Client: The target is ribose 1,5-bisphosphate phosphokinase PhnN from Hyphomicrobiales: MDGASGCLVLVVGQSGAGKDSILRETALRLSGNRRFVFPRRFVTRMADRSAEDHVSISEMEFALAVNDGAFALWWRAHGNGYGIGRSIDPDLAAGRTVVINCSRTVIAEAMRRYSNLLVVEITAPPEVLHARIVARGRESEAEAWLRVRRDVPAQPPGVPFLQIDNAGLLDSAVSLFHTALLRLQDSAANPGGCALDSENKKKDGNDDRRGLIVLE

The starting design is a 93-residue minibinder: GRLSEEELKEIFLEMLEKYKGDEEAQVKFLMDFLEEYGEENGMSEEEKDKFINTILGAFFKEMMKQKKENGKIDPEEVAEHLAENVVKFLDSR

A model of the two together, with the target as the first chain:
Amino acid sequence: MDGASGCLVLVVGQSGAGKDSILRETALRLSGNRRFVFPRRFVTRMADRSAEDHVSISEMEFALAVNDGAFALWWRAHGNGYGIGRSIDPDLAAGRTVVINCSRTVIAEAMRRYSNLLVVEITAPPEVLHARIVARGRESEAEAWLRVRRDVPAQPPGVPFLQIDNAGLLDSAVSLFHTALLRLQDSAANPGGCALDSENKKKDGNDDRRGLIVLE
Amino acid sequence: GRLSEEELKEIFLEMLEKYKGDEEAQVKFLMDFLEEYGEENGMSEEEKDKFINTILGAFFKEMMKQKKENGKIDPEEVAEHLAENVVKFLDSR
Repeated sequence: MDGASGCLVLVVGQSGAGKDSILRETALRLSGNRRFVFPRRFVTRMADRSAEDHVSISEMEFALAVNDGAFALWWRAHGNGYGIGRSIDPDLAAGRTVVINCSRTVIAEAMRRYSNLLVVEITAPPEVLHARIVARGRESEAEAWLRVRRDVPAQPPGVPFLQIDNAGLLDSAVSLFHTALLRLQDSAANPGGCALDSENKKKDGNDDRRGLIVLE
Repeated sequence: GRLSEEELKEIFLEMLEKYKGDEEAQVKFLMDFLEEYGEENGMSEEEKDKFINTILGAFFKEMMKQKKENGKIDPEEVAEHLAENVVKFLDSR
């Protein structure tokens, strides 16, 4: 990794935060824009809906693929295995922005393998997360609070970071994410520059994110 | 909590015999055991993920190797292979 490459965007966040909705709507807005790639994930959950969102594989296929180094990135969550194919490598080398929905556990490995990263955390207030989990009907009130409290976020130092609050209108969160992606692509078109500057900050009133800047 | 290599071999051999011919049950046992064993040994979530996949990979590779080379599975050899890889993983931490 010794030239300017496209940015790998790692979208993380707790259950109920709305990651999938934000990614789906943003991908729709970017439909036809060949500078952006939203790859499908390999998943071991065989009875999943919509095959267009993922590629279903067996536990054997997953374990062998991991051991053979066939995934660019992989993780486990909720009793399933998840993998990102190596097809993202030529996309990144071509200067494209690659956007993946992943677990926080992937960030450290991604930092070891890729030099141009952005972590985007999708958040919501605890009460909003709880309400969305309960509304799904799979958990009790107490079980939903356990899930909300269990996923306290931690970020590795030295990675560029953006936080997007999805407590309100989905369209607002989508617009922020969409704008952030467009800015990354503009920076990739101007080699030698920092993808994000210390003076660039999100104007949503959350000062904690102001200190998380791309370093070159 | 840390089990000896021989204790691990005995656990895996019992599992392979109990679920003989039922690879899904064998895999479920391995995943459940490795999750609990990793937690008892203080592994982080990331470490547990690597642990589980390393051992499952070793399992599947050994099963495939024996089937190709011998046309059959020797459960004692598979159990020994699993135990060796568990100990190797713990020693490398």

How does it sit?

Consultant: Every structure and binding effect discussed here is computed, not measured. The binder docks mainly through helix 3. Its Asp49, Lys50, Ile52 and Asn53 gather around the target's strand residues Trp74 and Arg76, while its Glu46 forms a salt bridge with target Arg112. Farther along, binder Phe60 and Lys61 lie against a target helix. From helix 2, binder Val27 and Met31 rest on target Glu59.

Client: What does the binder mutation Gln26Gly do?

Consultant: Gln26, in helix 2, has no lasting contact with the target. Computed binding stays about level, so the mutation is not kept. Glycine makes no contact either.

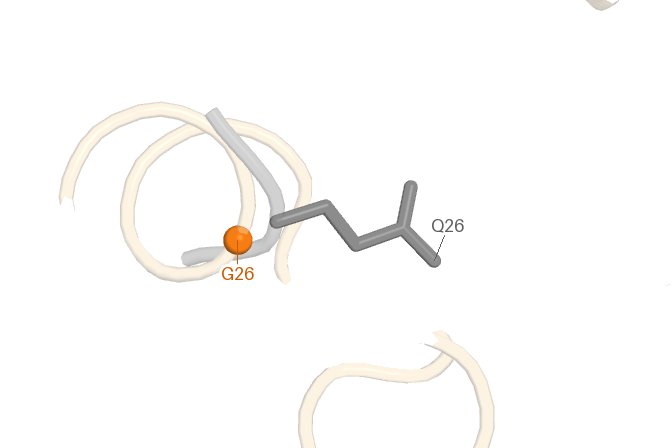
Gln26Gly is shown with the old side chain gray and the new residue orange; target residues, blue in close-ups, are too distant to appear here. In every panel, a dashed line is a polar contact in that particular model; the text goes by what most predictions agree on, which may be fewer bonds.

Client: And Met31Ile?

Consultant: Met31 leans on target Glu59. This candidate is predicted to bind better and becomes the best design so far. Isoleucine touches the same residue, so the contacts alone don't explain the gain; its less flexible side chain may lose less freedom on binding.

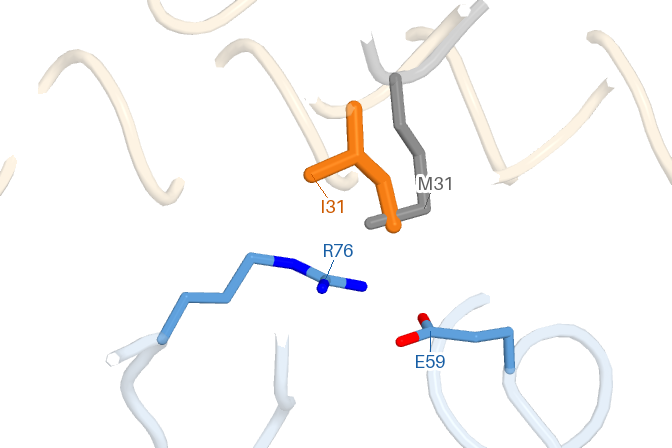
Met31Ile is shown beside target Glu59 and Arg76.

Client: What about adding Asp49Ala?

Consultant: Asp49 lies against target Trp74 and Arg76 and hydrogen-bonds to that arginine's backbone. Computed binding goes up sharply, and Ala49 is carried forward with Ile31. Alanine keeps both neighbours without the hydrogen bond, and binder Lys50 no longer sits near the like-charged target Arg112. Probably this spot is tight, and stripping water from a carboxylate costs more than the bond repays.

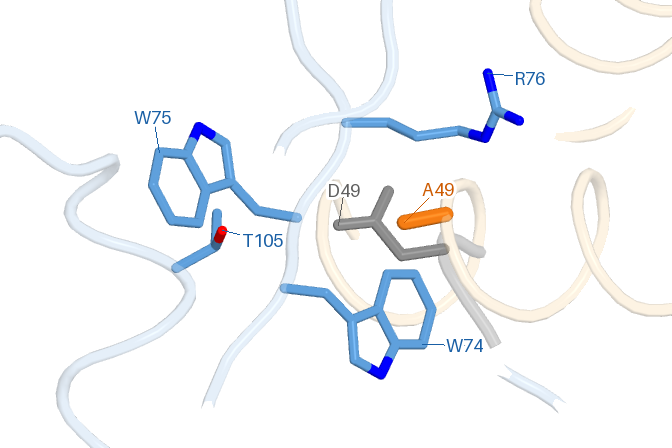
Asp49Ala is shown with target Trp74, Trp75, Arg76 and Thr105.

Client: How does Ala49Trp fare?

Consultant: Ala49 nestles against target Trp74 and Arg76. The candidate is a far poorer predicted binder. Tryptophan additionally reaches target Trp75 and Thr105 and restores the backbone hydrogen bond, but binder Glu46 now lies near target Glu109, another negative charge. Despite the extra contacts, the large ring may force helix 3 to sit less well.

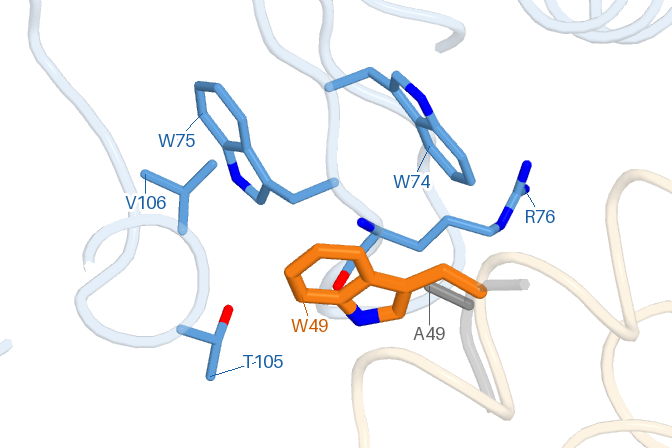
Ala49Trp is shown among target Trp74, Trp75, Arg76, Thr105 and Val106.

Client: And Lys61Ser?

Consultant: In the best design so far, Lys61 only grazes target Asn67. Predicted binding is essentially unchanged, and lysine stays. Serine has no steady partner, which suggests the lost contact matters little.

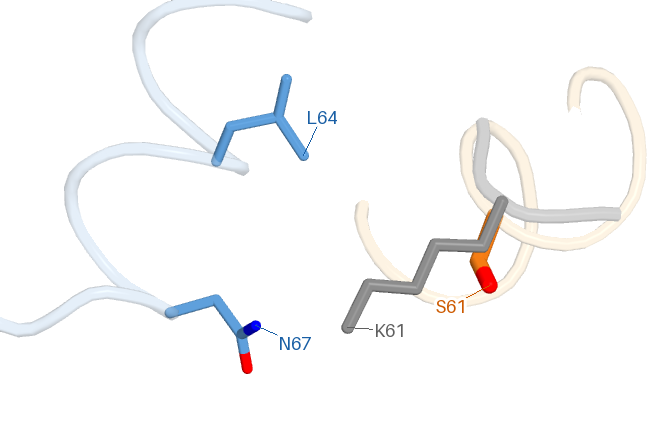
Lys61Ser is shown near target Leu64 and Asn67.

Client: What happens with Glu45Tyr?

Consultant: Glu45, in helix 3, just brushes target Thr105. The mutation is expected to hurt and is dropped. Tyrosine lies more fully against that threonine, so the contacts offer no clear reason for the loss.

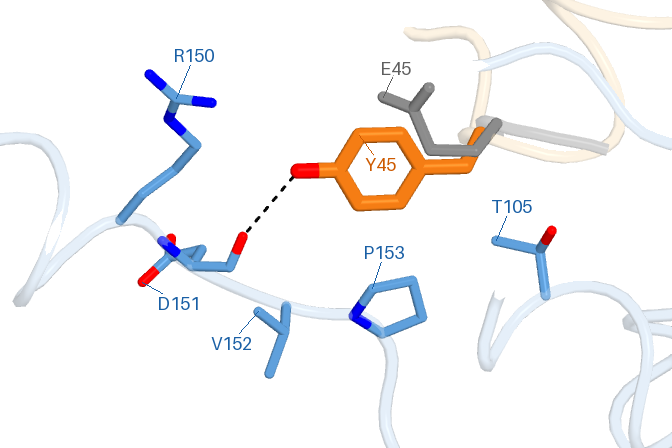
Glu45Tyr is shown with target Thr105 and Arg150 through Pro153.

Client: What about Ala49Tyr?

Consultant: This replaces the methyl group facing target Trp74 and Arg76. Computed binding goes down steeply. Tyrosine touches both and hydrogen-bonds to the arginine's backbone, while binder Glu46 again approaches target Glu109. As with tryptophan, crowding is a plausible cause.

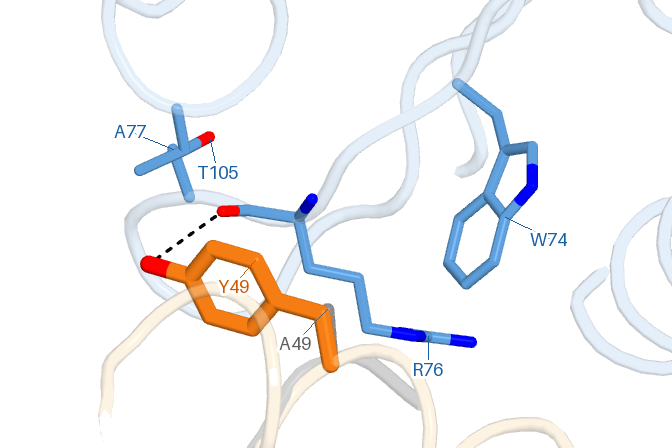
Ala49Tyr is shown with target Trp74, Arg76, Ala77 and Thr105.

Client: And Ile31Glu?

Consultant: Ile31 rests on target Glu59. The mutation is predicted to destabilize the complex greatly. Glutamate gains a salt bridge to target Arg76 but puts its negative charge beside target Glu59. Repulsion and lost nonpolar packing probably outweigh the new pairing.

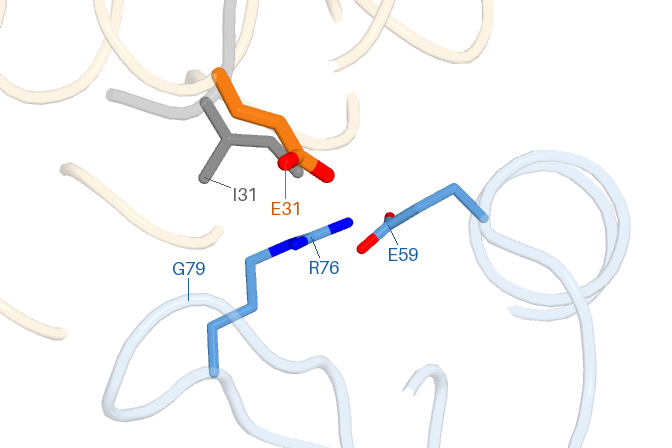
Ile31Glu is shown beside target Glu59, Arg76 and Gly79.

Client: How about Lys50Leu?

Consultant: Lys50 lies along target Trp74. This candidate is predicted to bind about as well as the best design so far, which stands. Leucine only skims the ring, so close packing from this position seems dispensable.

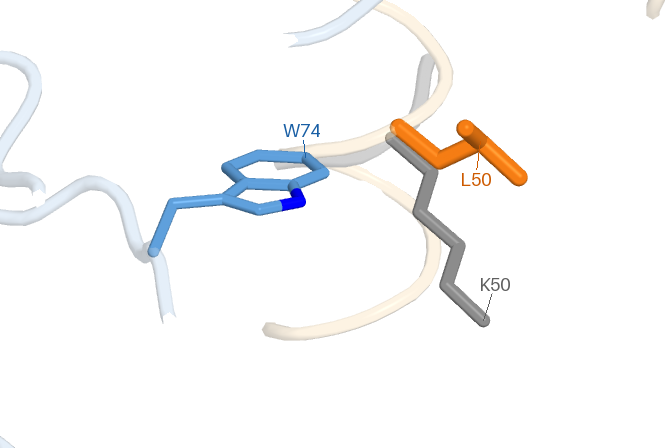
Lys50Leu is shown next to target Trp74.

Client: What does Phe60Lys do?

Consultant: Phe60 covers Glu59, Met60 and Ala63 on the target helix. The candidate is predicted to bind much worse. No reliable bound arrangement emerges, so lysine's contacts cannot be described. A flexible, charged chain is presumably a poor substitute for a ring against methionine and alanine.

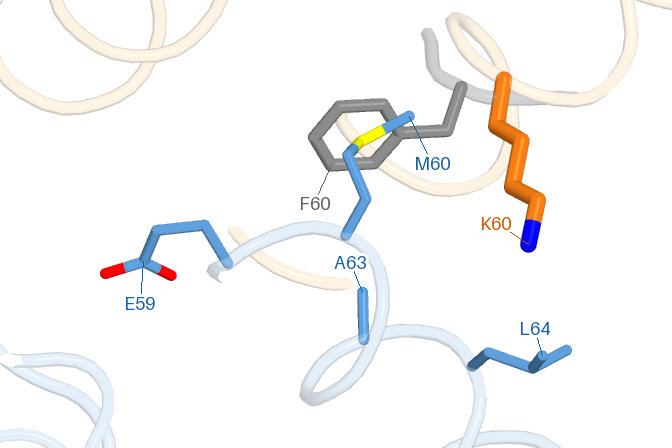
Phe60Lys is shown with target Glu59, Met60, Ala63 and Leu64.

Client: And Phe60Trp?

Consultant: Again the old ring spans target Glu59, Met60 and Ala63. This mutation is expected to hurt badly, so phenylalanine remains. Tryptophan holds on to target Met60 alone, suggesting that the ring's size and shape matter as well as its aromatic character.

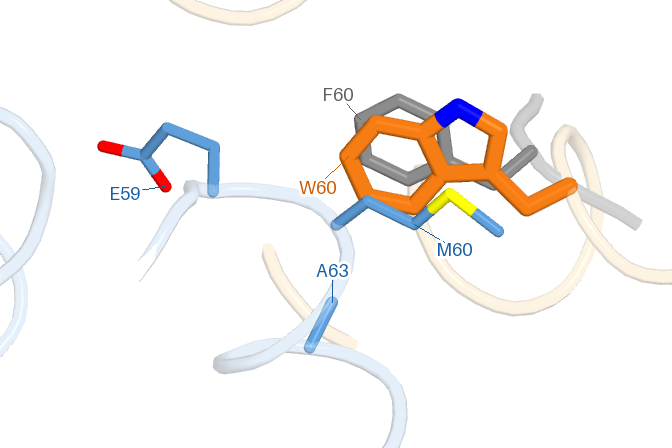
Phe60Trp is shown against target Glu59, Met60 and Ala63.

Client: What about Met43Phe?

Consultant: Met43 sits in a binder loop, with no steady target partner. Computed binding hardly moves, and the mutation is left out. Phenylalanine doesn't engage the target either.

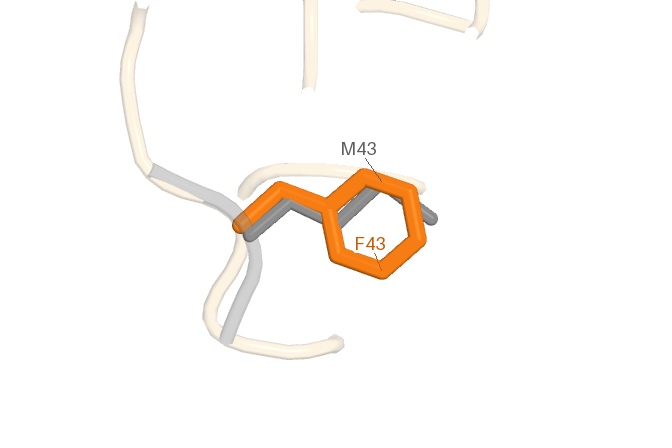
Met43Phe is shown with no target residue near enough to draw.

Client: And Leu56Ala?

Consultant: Leu56, in helix 3, lightly touches target Glu59, Ala63 and Arg76. The result is a much poorer predicted binder. Alanine retains only a glancing contact with target Ala63. Leucine may fill space between the target's helix and strand, or brace neighbouring binder side chains, doing more than its light contacts imply.

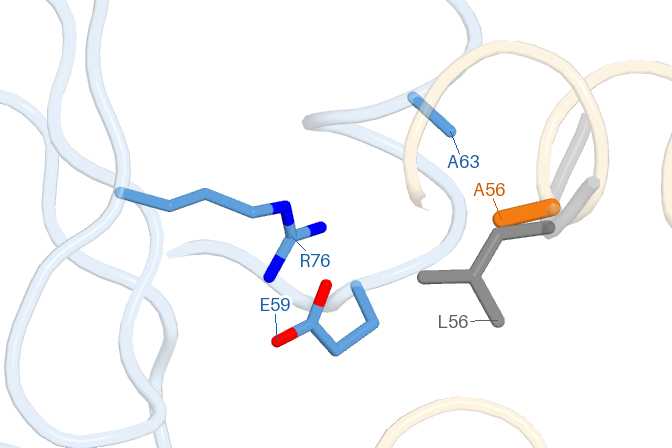
Leu56Ala is shown with target Glu59, Ala63 and Arg76.

Client: How does Ile31Asn compare?

Consultant: Ile31 sits against target Glu59. With asparagine, computed binding goes down, so isoleucine stays. The amide hydrogen-bonds to target Arg76 but gives up the packing on target Glu59. Here too, a polar bond seems not to replace a nonpolar fit.

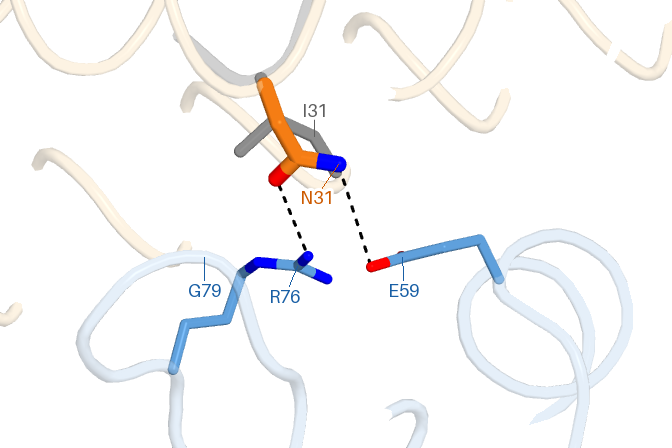
Ile31Asn is shown near target Glu59, Arg76 and Gly79.

Client: What happens with Gly57Ala?

Consultant: Gly57, in helix 3, scarcely reaches target Ala63. The mutation is predicted to stabilize the complex and joins the best design so far. The new methyl group meets target Asn67. Alanine also favors a helix more than glycine does, and either effect could contribute.

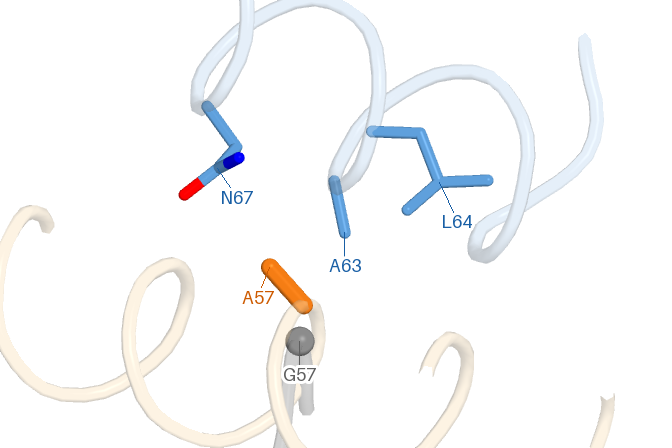
Gly57Ala is shown with target Ala63, Leu64 and Asn67.

Client: And Ala49Val?

Consultant: Ala49 still contacts target Trp74 and Arg76. This candidate is predicted to bind far worse, so alanine is retained. Valine has the same partners, which leaves the loss unexplained by contacts. Even its modest branch may be too bulky here, and it suits a helix less well.

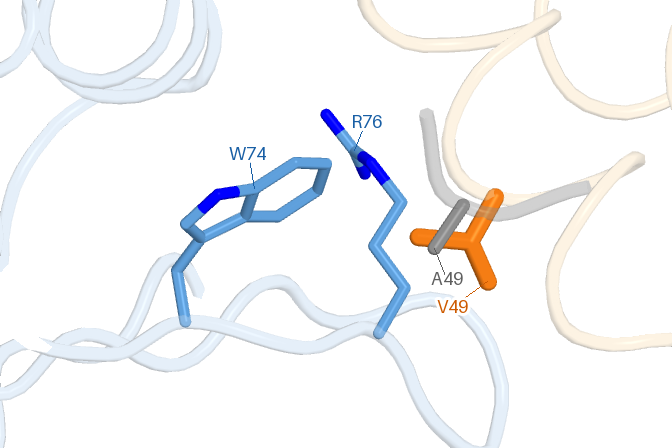
Ala49Val is shown against target Trp74 and Arg76.

Client: What about Tyr19Leu?

Consultant: Tyr19, in helix 1, has no persistent target contact. Predicted binding is about the same, and tyrosine stays. Leucine likewise finds no partner on the target.

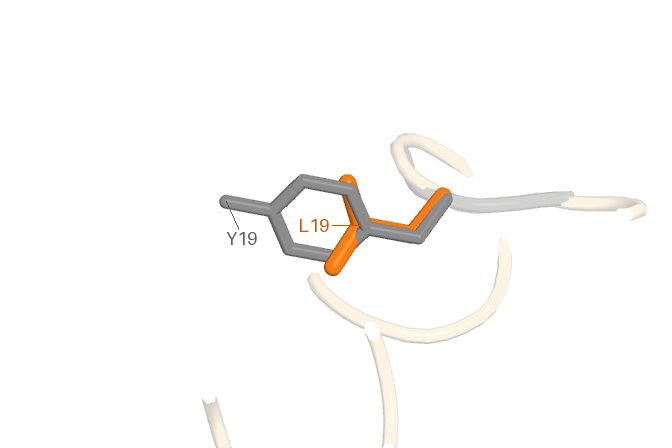
Tyr19Leu is shown with no target residue within drawing range.

Client: Which design comes out best overall?

Consultant: The one carrying Met31Ile, Asp49Ala and Gly57Ala: GRLSEEELKEIFLEMLEKYKGDEEAQVKFLIDFLEEYGEENGMSEEEKAKFINTILAAFFKEMMKQKKENGKIDPEEVAEHLAENVVKFLDSR

It is predicted to bind far better than the start, with a confidently modelled interface. Binder Glu46 lies near target Glu109 and binder Lys50 near target Arg112 here too, so those like-charge pairs are unlikely to explain the position 49 results by themselves.

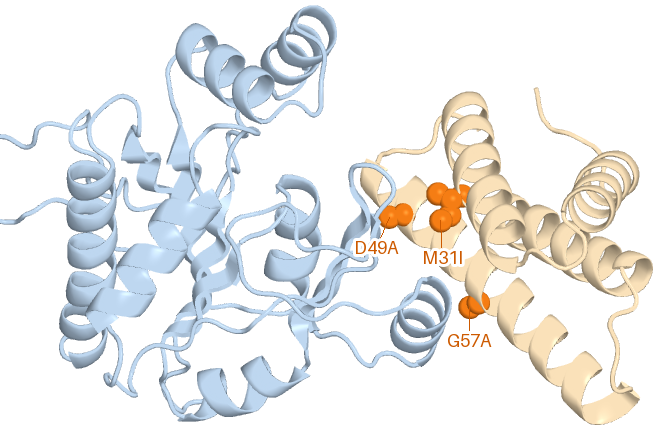
The final complex is shown with the target pale blue, the binder pale orange and the side chains that differ from the start as orange spheres.

Client: So what does this target want from a binder?

Consultant: The predictions favor nonpolar side chains of closely matched size. On binder helix 3, that means alanine at 49 against target Trp74 and Arg76, leucine at 56, alanine at 57 by target Asn67, and phenylalanine at 60 across target Glu59, Met60 and Ala63. On helix 2, they favor isoleucine at 31. Binder Asn53 hydrogen-bonds to target Arg76 and binder Glu46 pairs with target Arg112, though no candidate tests either.

The predictions argue against aspartate or the larger valine, tyrosine and tryptophan at binder position 49, polar replacements at 31, tyrosine at 45, shortening Leu56, and lysine or tryptophan at 60. The mutations at 19, 26, 43, 50 and 61 make little computed difference. Fit appears to count for more than an added hydrogen bond or salt bridge.